# A Ranked Series of Nanobody Variants Against Bacterial Acyl Carrier Protein

Target, bacterial acyl carrier protein: METKFLEQFTELLEMEQPVKLNDIFREYENWDSLAYLSVISFVDEEYGIVIPREEFGKMKTVKDIIDYIAANS

Starting nanobody, numbered sequentially rather than by an antibody scheme: QLQLVESGGGLVQPGGSLRLSCAASGFSFDDYGMAWVRQPHGKGLEYIATIIDEGSDIWYSDSVKGRFTISRDNAKNTLYLQMNSLKPEDTAMYYCARLSARRRRLYITYKGQGTQVTVSS

Predicted starting complex, target first:
Amino acid sequence: METKFLEQFTELLEMEQPVKLNDIFREYENWDSLAYLSVISFVDEEYGIVIPREEFGKMKTVKDIIDYIAANS
Amino acid sequence: QLQLVESGGGLVQPGGSLRLSCAASGFSFDDYGMAWVRQPHGKGLEYIATIIDEGSDIWYSDSVKGRFTISRDNAKNTLYLQMNSLKPEDTAMYYCARLSARRRRLYITYKGQGTQVTVSS
Repeated sequence: METKFLEQFTELLEMEQPVKLNDIFREYENWDSLAYLSVISFVDEEYGIVIPREEFGKMKTVKDIIDYIAANS
Repeated sequence: QLQLVESGGGLVQPGGSLRLSCAASGFSFDDYGMAWVRQPHGKGLEYIATIIDEGSDIWYSDSVKGRFTISRDNAKNTLYLQMNSLKPEDTAMYYCARLSARRRRLYITYKGQGTQVTVSS
């Protein structure tokens, strides 16, 4: 699950380097509202989970997103 | 039961103004980008304005820039389009649309049934 998620997350954000679990995603050079929408859309479409904006605001790392998905699956 | 219900269309003279509203329900409105798209009779859909958040990521097509204003009220789950200086070329069915993104491109995931705007003498 984590390996596949990291690959899909890299692709959906069009990252030049593979993302890692402990990356702070808001520090990515290309992080913006479009990136945010891409992540929300991806999690909704792939996992059926809508991450509330308030809960997403508490997340810092890519692992935080994965952990939220696991806890709400 | 995702719903997007447009209102505020009608017949207006050139140079006039209209304000469209779109009531959204059945999804987490503040998580998604929204758009107004229009379809002139017998033609394809045209994106005219997009808004990803409440104010900092807004786009307008050249055909409407300076005349139309998109806005949203997330507390009311409502999208708006203020249309000023209307021209006959603005005649179209206007649709509210929910947006998603992938690979930094926006796409429509749901489109409402539309409200007709007719600009004519």

The structures and binding effects described here are computed predictions, and none is an experimental measurement.

## Trial 1: Arg102Tyr and Arg104Tyr

Arg102Tyr and Arg104Tyr, both in the nanobody's third binding loop (CDR3), together improve predicted binding over the starting design. Position 102 gives up a salt bridge with target Glu45 and rests against target Leu12 instead. Position 104 loses its salt bridge with target Asp32 but keeps its contact with Leu34 and its hydrogen bond to the Asn30 backbone. The tyrosine also lies against target Leu13, Asn30 and Ala35, with further hydrogen bonding to Asn30. Between the swaps, binder Arg103 gains packing with target Leu12 and a salt bridge with Glu14.

Aromatic rings seem to suit this partly nonpolar patch, although neither swap can be credited alone. The variant becomes the template, the leading design on which further swaps are made and against which they are judged.

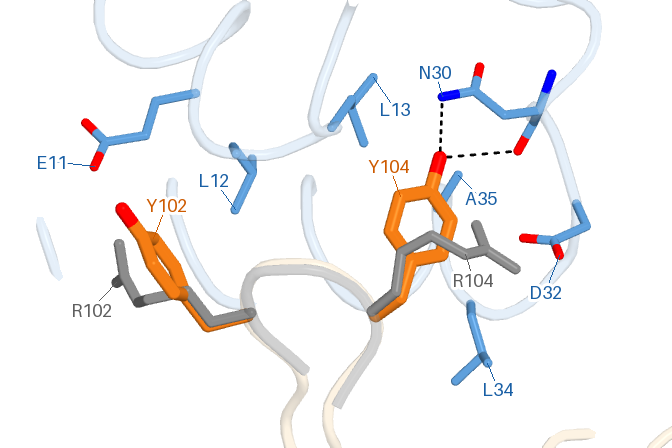
Arg102Tyr and Arg104Tyr, with old side chains in gray, new ones in orange, and target residues including Leu12, Leu13, Asn30 and Leu34 in blue. Each close-up shows one of several predicted models, with close polar atoms joined by dashes; only those that persist from model to model count as bonds in the text.

## Trial 2: Asp30Thr

Asp30Thr, in the first binding loop (CDR1), greatly reduces predicted binding. Asp30 hydrogen-bonds through its backbone to target Arg53, whereas the variant cannot be placed reliably on the target. Threonine has the same backbone groups, so this contact does not explain the loss. The template keeps Asp30.

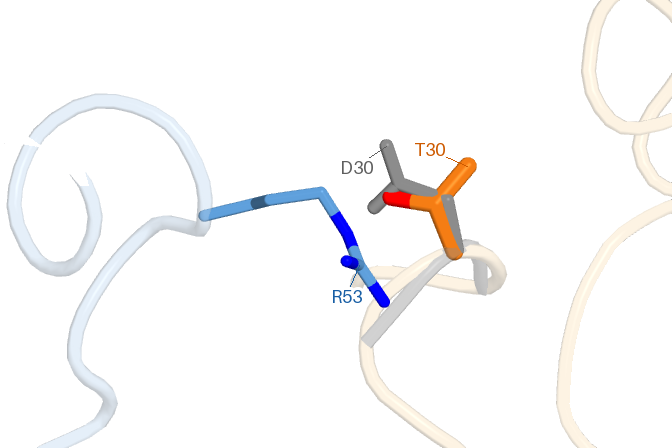
Asp30Thr overlaid on the template's pose, beside target Arg53.

## Trial 3: Leu106Tyr and Tyr107Asn

With Leu106Tyr and Tyr107Asn in CDR3, predicted binding is sharply reduced. In the template, Leu106 meets target Leu34 and Tyr107 hydrogen-bonds to target Glu45, but the variant has no dependable bound arrangement. A ring at 106 may crowd the leucine contact, or the shorter asparagine may fall short of Glu45. Neither swap is kept.

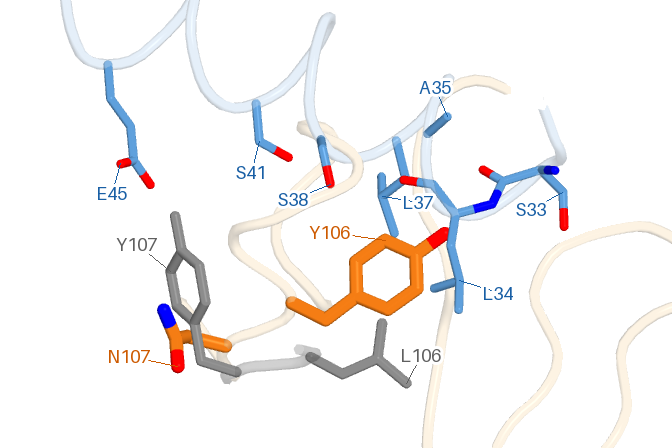
Leu106Tyr and Tyr107Asn superimposed on the template's pose, near target Leu34, Leu37, Ser41 and Glu45.

## Trial 4: Asp30Pro and Tyr102Arg

Combining Asp30Pro with Tyr102Arg reduces predicted binding by a wide margin. The binder's placement becomes uncertain, so the earlier contacts with target Arg53 and Leu12 cannot be followed. Proline may constrain the CDR1 backbone that bonds to Arg53, while arginine removes the ring beside Leu12. Their effects cannot be separated, and the template stands.

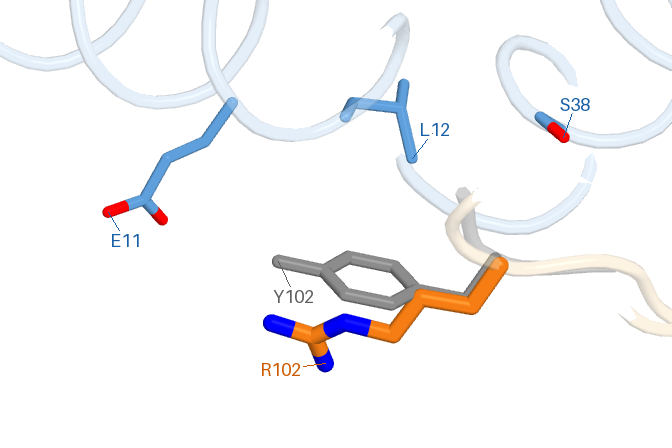
Tyr102Arg with target Glu11, Leu12 and Ser38.

## Trial 5: Asp57Thr

The swap Asp57Thr, in the second binding loop (CDR2), leaves predicted binding much reduced. Asp57 forms a hydrogen bond with target Ser33, and no trustworthy complex emerges with threonine. A carboxylate is plausibly a better partner for the serine than a branched, neutral side chain. Asp57 stays.

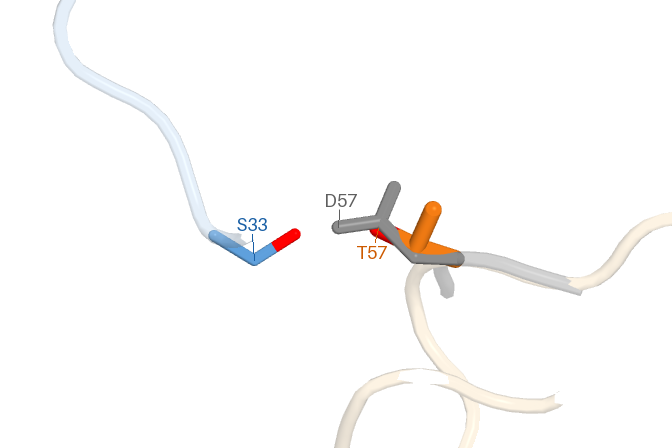
Asp57Thr laid over the template's pose, next to target Ser33.

## Trial 6: Ser100Gly and Tyr104Arg

After Ser100Gly and Tyr104Arg in CDR3, predicted binding is essentially unchanged. Ser100 only grazes target Leu37, Ser41 and Glu45, and glycine stays marginally in reach of the first two. Arg104 recovers the salt bridge with target Asp32 and still meets Leu34, but lacks the tyrosine's contacts with Leu13, Asn30 and Ala35. Binder Tyr107 gains packing against target Glu45.

The new contacts may offset those lost, or the flexibility of glycine may help the loop accommodate arginine. The template retains Ser100 and Tyr104.

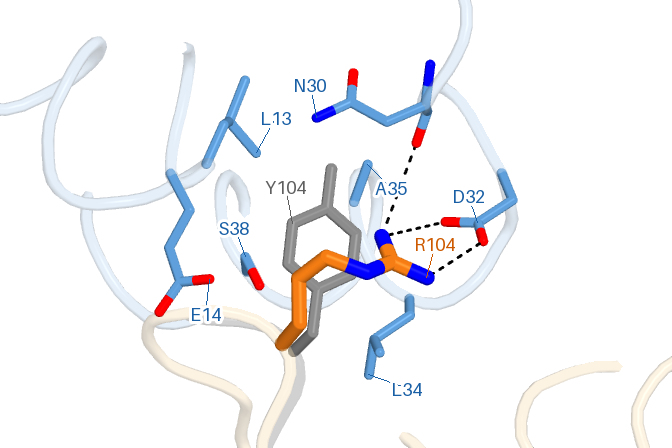
Tyr104Arg among target Leu13, Asn30, Asp32, Leu34 and Ala35.

## Trial 7: Asp31Phe and Tyr102Lys

Asp31Phe in CDR1, paired with Tyr102Lys in CDR3, strongly reduces predicted binding. In the template, Asp31 hydrogen-bonds to target Tyr36 and the Arg53 backbone, and Tyr102 leans on target Leu12. The variant's position is too uncertain to assign contacts. One swap removes a hydrogen-bonding group and the other puts a charge beside a leucine, but this trial alone cannot apportion the loss. The pair is set aside.

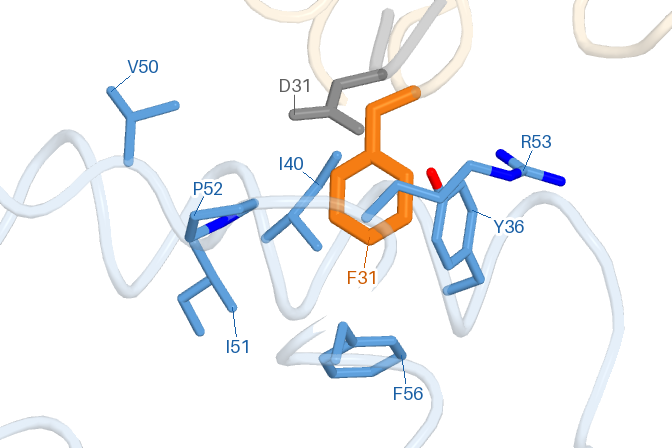
Asp31Phe with target Tyr36, Ile40, Pro52 and Arg53.

## Trial 8: Asp31Phe

Made alone, Asp31Phe improves predicted binding. The hydrogen bonds to target Tyr36 and Arg53 give way to a nonpolar contact with Ile40, and binder Tyr104 additionally touches target Asp32. Covering Ile40 appears to be worth more than the bonds of a carboxylate, which is costly to strip of water.

This variant differs from that of trial 7 only at position 102, which points to Tyr102Lys as the source of that loss. Phe31 enters the template.

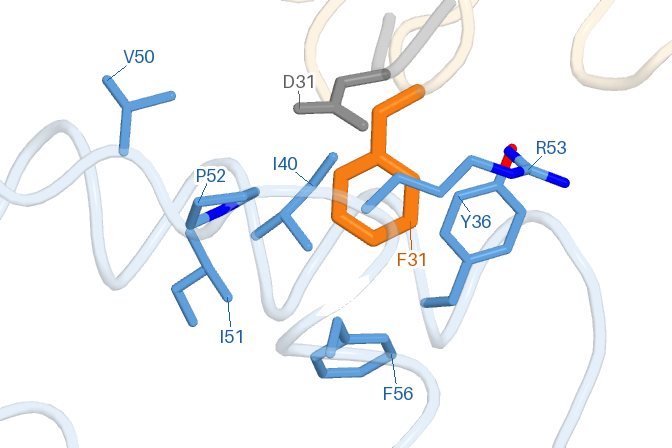
Asp31Phe beside target Tyr36, Ile40, Val50 and Arg53.

## Trial 9: Tyr104Asp

Tyr104Asp severely reduces predicted binding. In the current template, Tyr104 nestles among target Leu13, Glu14, Asn30, Asp32, Leu34 and Ala35. It hydrogen-bonds to Asn30 and to the backbones of Leu13 and Asn30, while its own backbone bonds to target Ser38. The aspartate variant finds no convincing fit, probably because a short acid cannot fill this site and is repelled by Glu14 and Asp32. The swap is dropped.

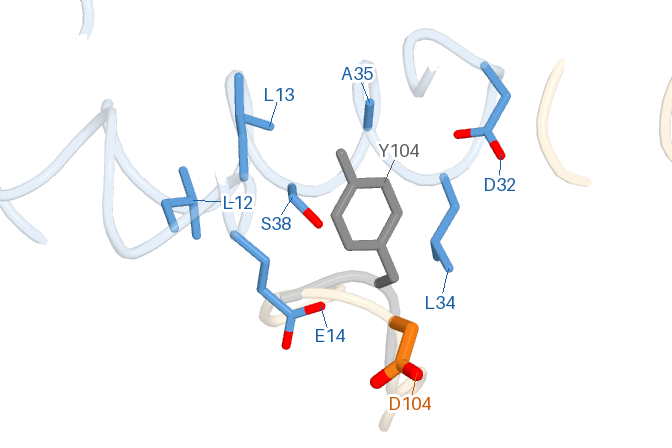
Tyr104Asp among target Leu13, Glu14, Asp32 and Leu34.

## Trial 10: Asp30Glu and Phe31Arg

When CDR1 receives Asp30Glu and Phe31Arg, predicted binding is greatly reduced. Glu30 keeps the backbone bond to target Arg53 and also lies against it. Arg31 stretches across target Ile40, Val50, Ile51, Pro52 and Arg53, bonding to the Ile51 backbone and, through its own backbone, to Tyr36. Binder Asp53 gains a salt bridge with target Arg53 and binder Glu54 meets target Tyr36, while binder Tyr104 loses its bond to target Ser38.

These mostly richer contacts do not explain the result, though holding a positive charge on a nonpolar patch near Arg53 may be costly. The template keeps Asp30 and Phe31.

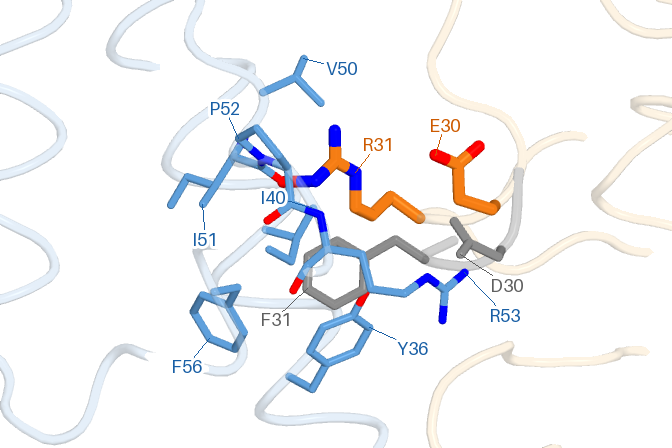
Asp30Glu and Phe31Arg with target Tyr36, Ile40, Val50, Ile51, Pro52 and Arg53.

## Trial 11: Tyr104Trp

Tyr104Trp brings a large reduction in predicted binding. Tryptophan covers much the same surface and hydrogen-bonds to target Asp32, and binder Glu54 gains a salt bridge with target Arg53. However, the hydrogen bonds to target Leu13, Asn30 and Ser38 disappear. The bulkier ring may keep the loop from seating closely, so the template's tyrosine remains.

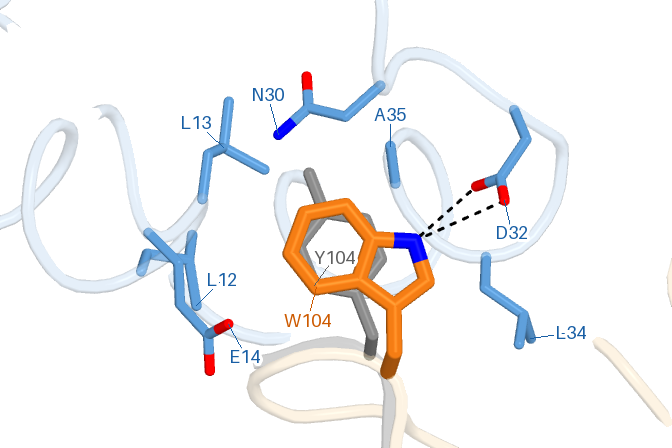
Tyr104Trp among target Leu13, Glu14, Asn30, Asp32 and Leu34.

## Trial 12: Ala101Gly

With Ala101Gly in CDR3, predicted binding is steeply reduced. Ala101 sits against Leu37 and Ser38 on a target helix, and its backbone hydrogen-bonds to Ser41. The glycine variant yields no reliable complex. Losing the methyl group may both leave a gap and loosen the backbone that makes this bond. Ala101 is retained.

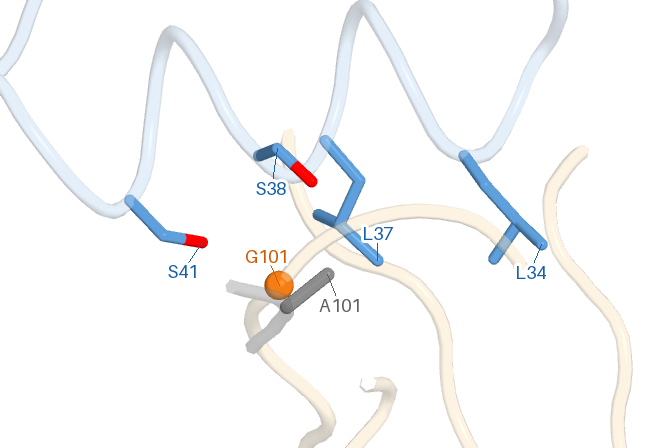
Ala101Gly overlaid on the template's pose, with target Leu34, Leu37, Ser38 and Ser41.

## Trial 13: Ile52Leu and Arg103Gly

Ile52Leu in CDR2 and Arg103Gly in CDR3 together reduce predicted binding heavily. Binder Ile52 contacts target Ser33, Leu34 and Leu37, while Arg103 forms salt bridges with target Glu11 and Glu14 and lies along Leu12 and Glu14. How the variant would sit is unresolved. Removing a positive charge from this acidic patch is a plausible cause, but the altered branching at 52 may also matter. Neither swap goes forward.

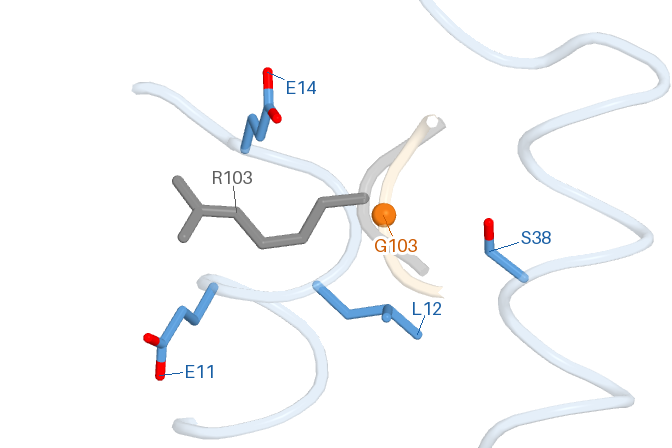
Arg103Gly with target Glu11, Leu12, Glu14 and Ser38.

## Trial 14: Tyr104Arg

As a single swap, Tyr104Arg greatly reduces predicted binding. The tyrosine's broad packing and hydrogen bonds are replaced by only a salt bridge with target Asp32 and a contact with Leu34. The same swap is tolerated in trial 6, where the binder has Gly100 and Asp31, so its cost apparently depends on the surrounding sequence. Tyr104 stays in the template.

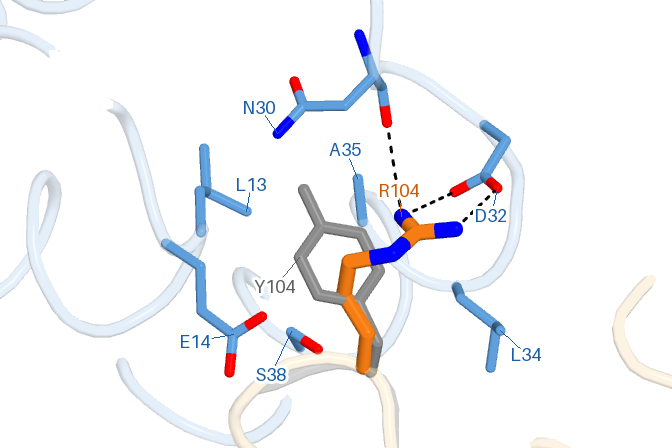
Tyr104Arg beside target Leu13, Asn30, Asp32, Leu34 and Ser38.

## Trial 15: Phe31Met and Tyr32Trp

With Phe31Met and Tyr32Trp in CDR1, predicted binding is greatly improved. Whereas Phe31 touches target Ile40, Met31 lies along Val50, Ile51 and Pro52 in a target loop and makes a backbone hydrogen bond to Tyr36. Position 32 trades its hydrogen bond to target Asp44 for broad contact with helical Leu37, Ile40, Ser41 and Asp44. Elsewhere, binder Tyr104 no longer touches target Asp32.

The swaps look complementary, with tryptophan taking over Ile40 as the flexible methionine covers the adjoining loop, but neither is tested alone. Both join the template.

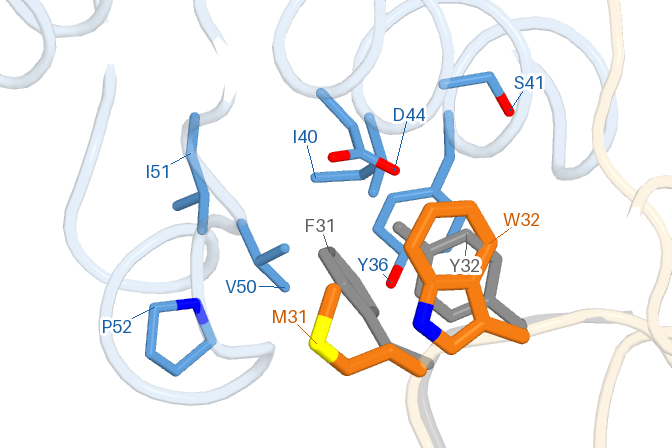
Phe31Met and Tyr32Trp with target Tyr36, Ile40, Ser41, Asp44, Val50, Ile51 and Pro52.

## Trial 16: Met31Asp and Ala101Val

Met31Asp together with Ala101Val sharply reduces predicted binding, and the binder can no longer be positioned with confidence. Aspartate would bring a charge to target Val50, Ile51 and Pro52, where methionine lies. Valine may be too large for alanine's place against target Leu37 and Ser38. Either could account for the loss, and both are discarded.

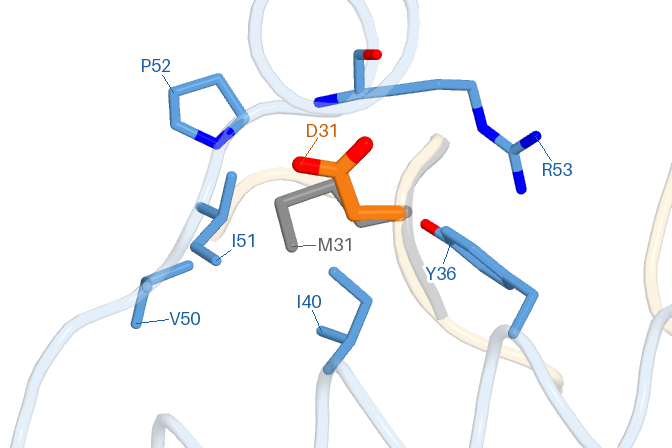
Met31Asp superimposed on the template's pose, near target Tyr36, Val50, Ile51 and Pro52.

## Trial 17: Trp32Lys and Ser100Ile

The pair Trp32Lys and Ser100Ile leaves predicted binding far reduced, with no well-defined complex. Lysine lacks the flat surface that tryptophan spreads over target Leu37, Ile40, Ser41 and Asp44. Isoleucine adds bulk where serine only skims target Leu37, Ser41 and Glu45. Lost packing and crowding are both possible explanations, and the template is left as it is.

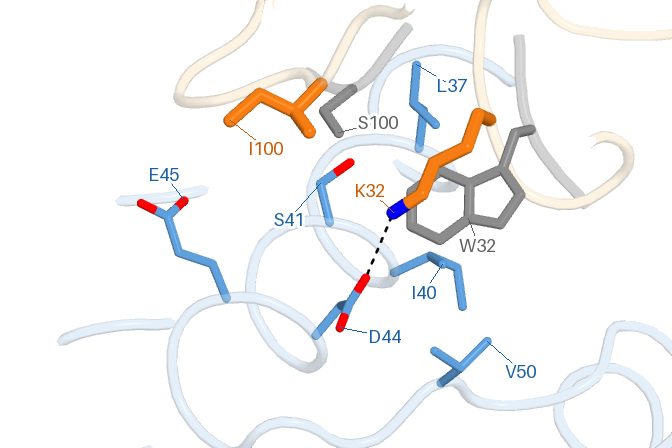
Trp32Lys and Ser100Ile with target Leu37, Ile40, Ser41, Asp44 and Glu45.

## Trial 18: Tyr104Phe

Tyr104Phe leaves predicted binding about the same. Without the hydroxyl, the side-chain hydrogen bonds to target Leu13 and Asn30 vanish. The ring still fits among Leu13, Glu14, Asn30, Leu34 and Ala35, and the backbone bond to target Ser38 persists. This suggests that ring size and fit matter more than the hydroxyl. The template keeps tyrosine.

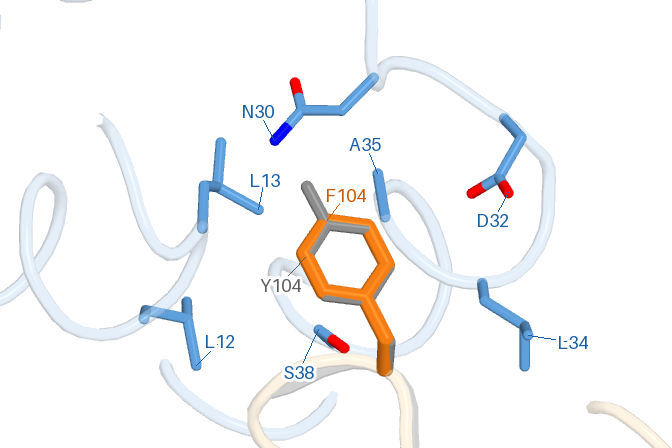
Tyr104Phe among target Leu13, Asn30, Leu34, Ala35 and Ser38.

## The design with Asp31Met, Tyr32Trp, Arg102Tyr and Arg104Tyr

The highest-ranked design is the variant from trial 15: QLQLVESGGGLVQPGGSLRLSCAASGFSFDMWGMAWVRQPHGKGLEYIATIIDEGSDIWYSDSVKGRFTISRDNAKNTLYLQMNSLKPEDTAMYYCARLSAYRYRLYITYKGQGTQVTVSS

Its predicted binding is greatly improved over the start, and its interface is modelled with confidence.

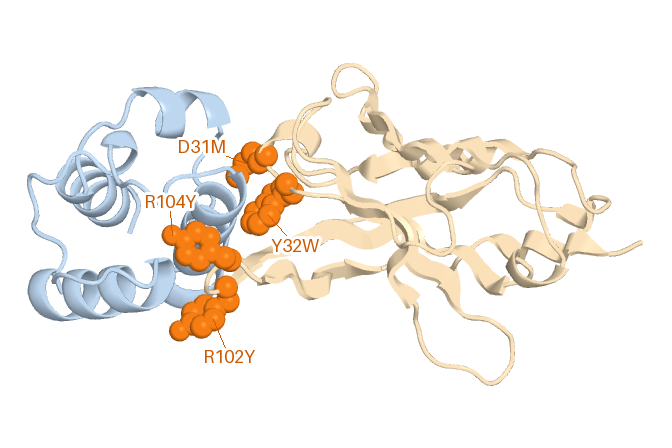
The whole final complex, with the target in pale blue, the binder in pale orange, and the side chains that differ from the start as orange spheres.

## What the target wants from a binder

The predictions favor well-fitted, uncharged side chains on the nonpolar patches of this acidic target. In CDR1, they favor the combination of Met31, along target Val50 to Pro52, and Trp32, across the helix around Ile40. In CDR3, they favor tyrosine at 102 beside target Leu12, and tyrosine or phenylalanine at 104 between target Leu13 and Leu34. Alanine at 101 supplies a small nonpolar contact with the helix.

They also favor keeping binder Asp30 and Asp57, near target Arg53 and Ser33 respectively. Binder Arg103 by target Glu14, Ile52 and Leu106 by target Leu34, and Tyr107 by target Glu45 appear worth keeping too, although they are changed only in paired swaps.

The predictions argue against threonine at 30 or 57, glycine at 101, lysine at 102, and aspartate or tryptophan at 104, where arginine is also risky. Charge at 31 or 32 looks unfavorable, mostly on the evidence of paired swaps. Added salt bridges or more numerous contacts do not by themselves improve predicted binding.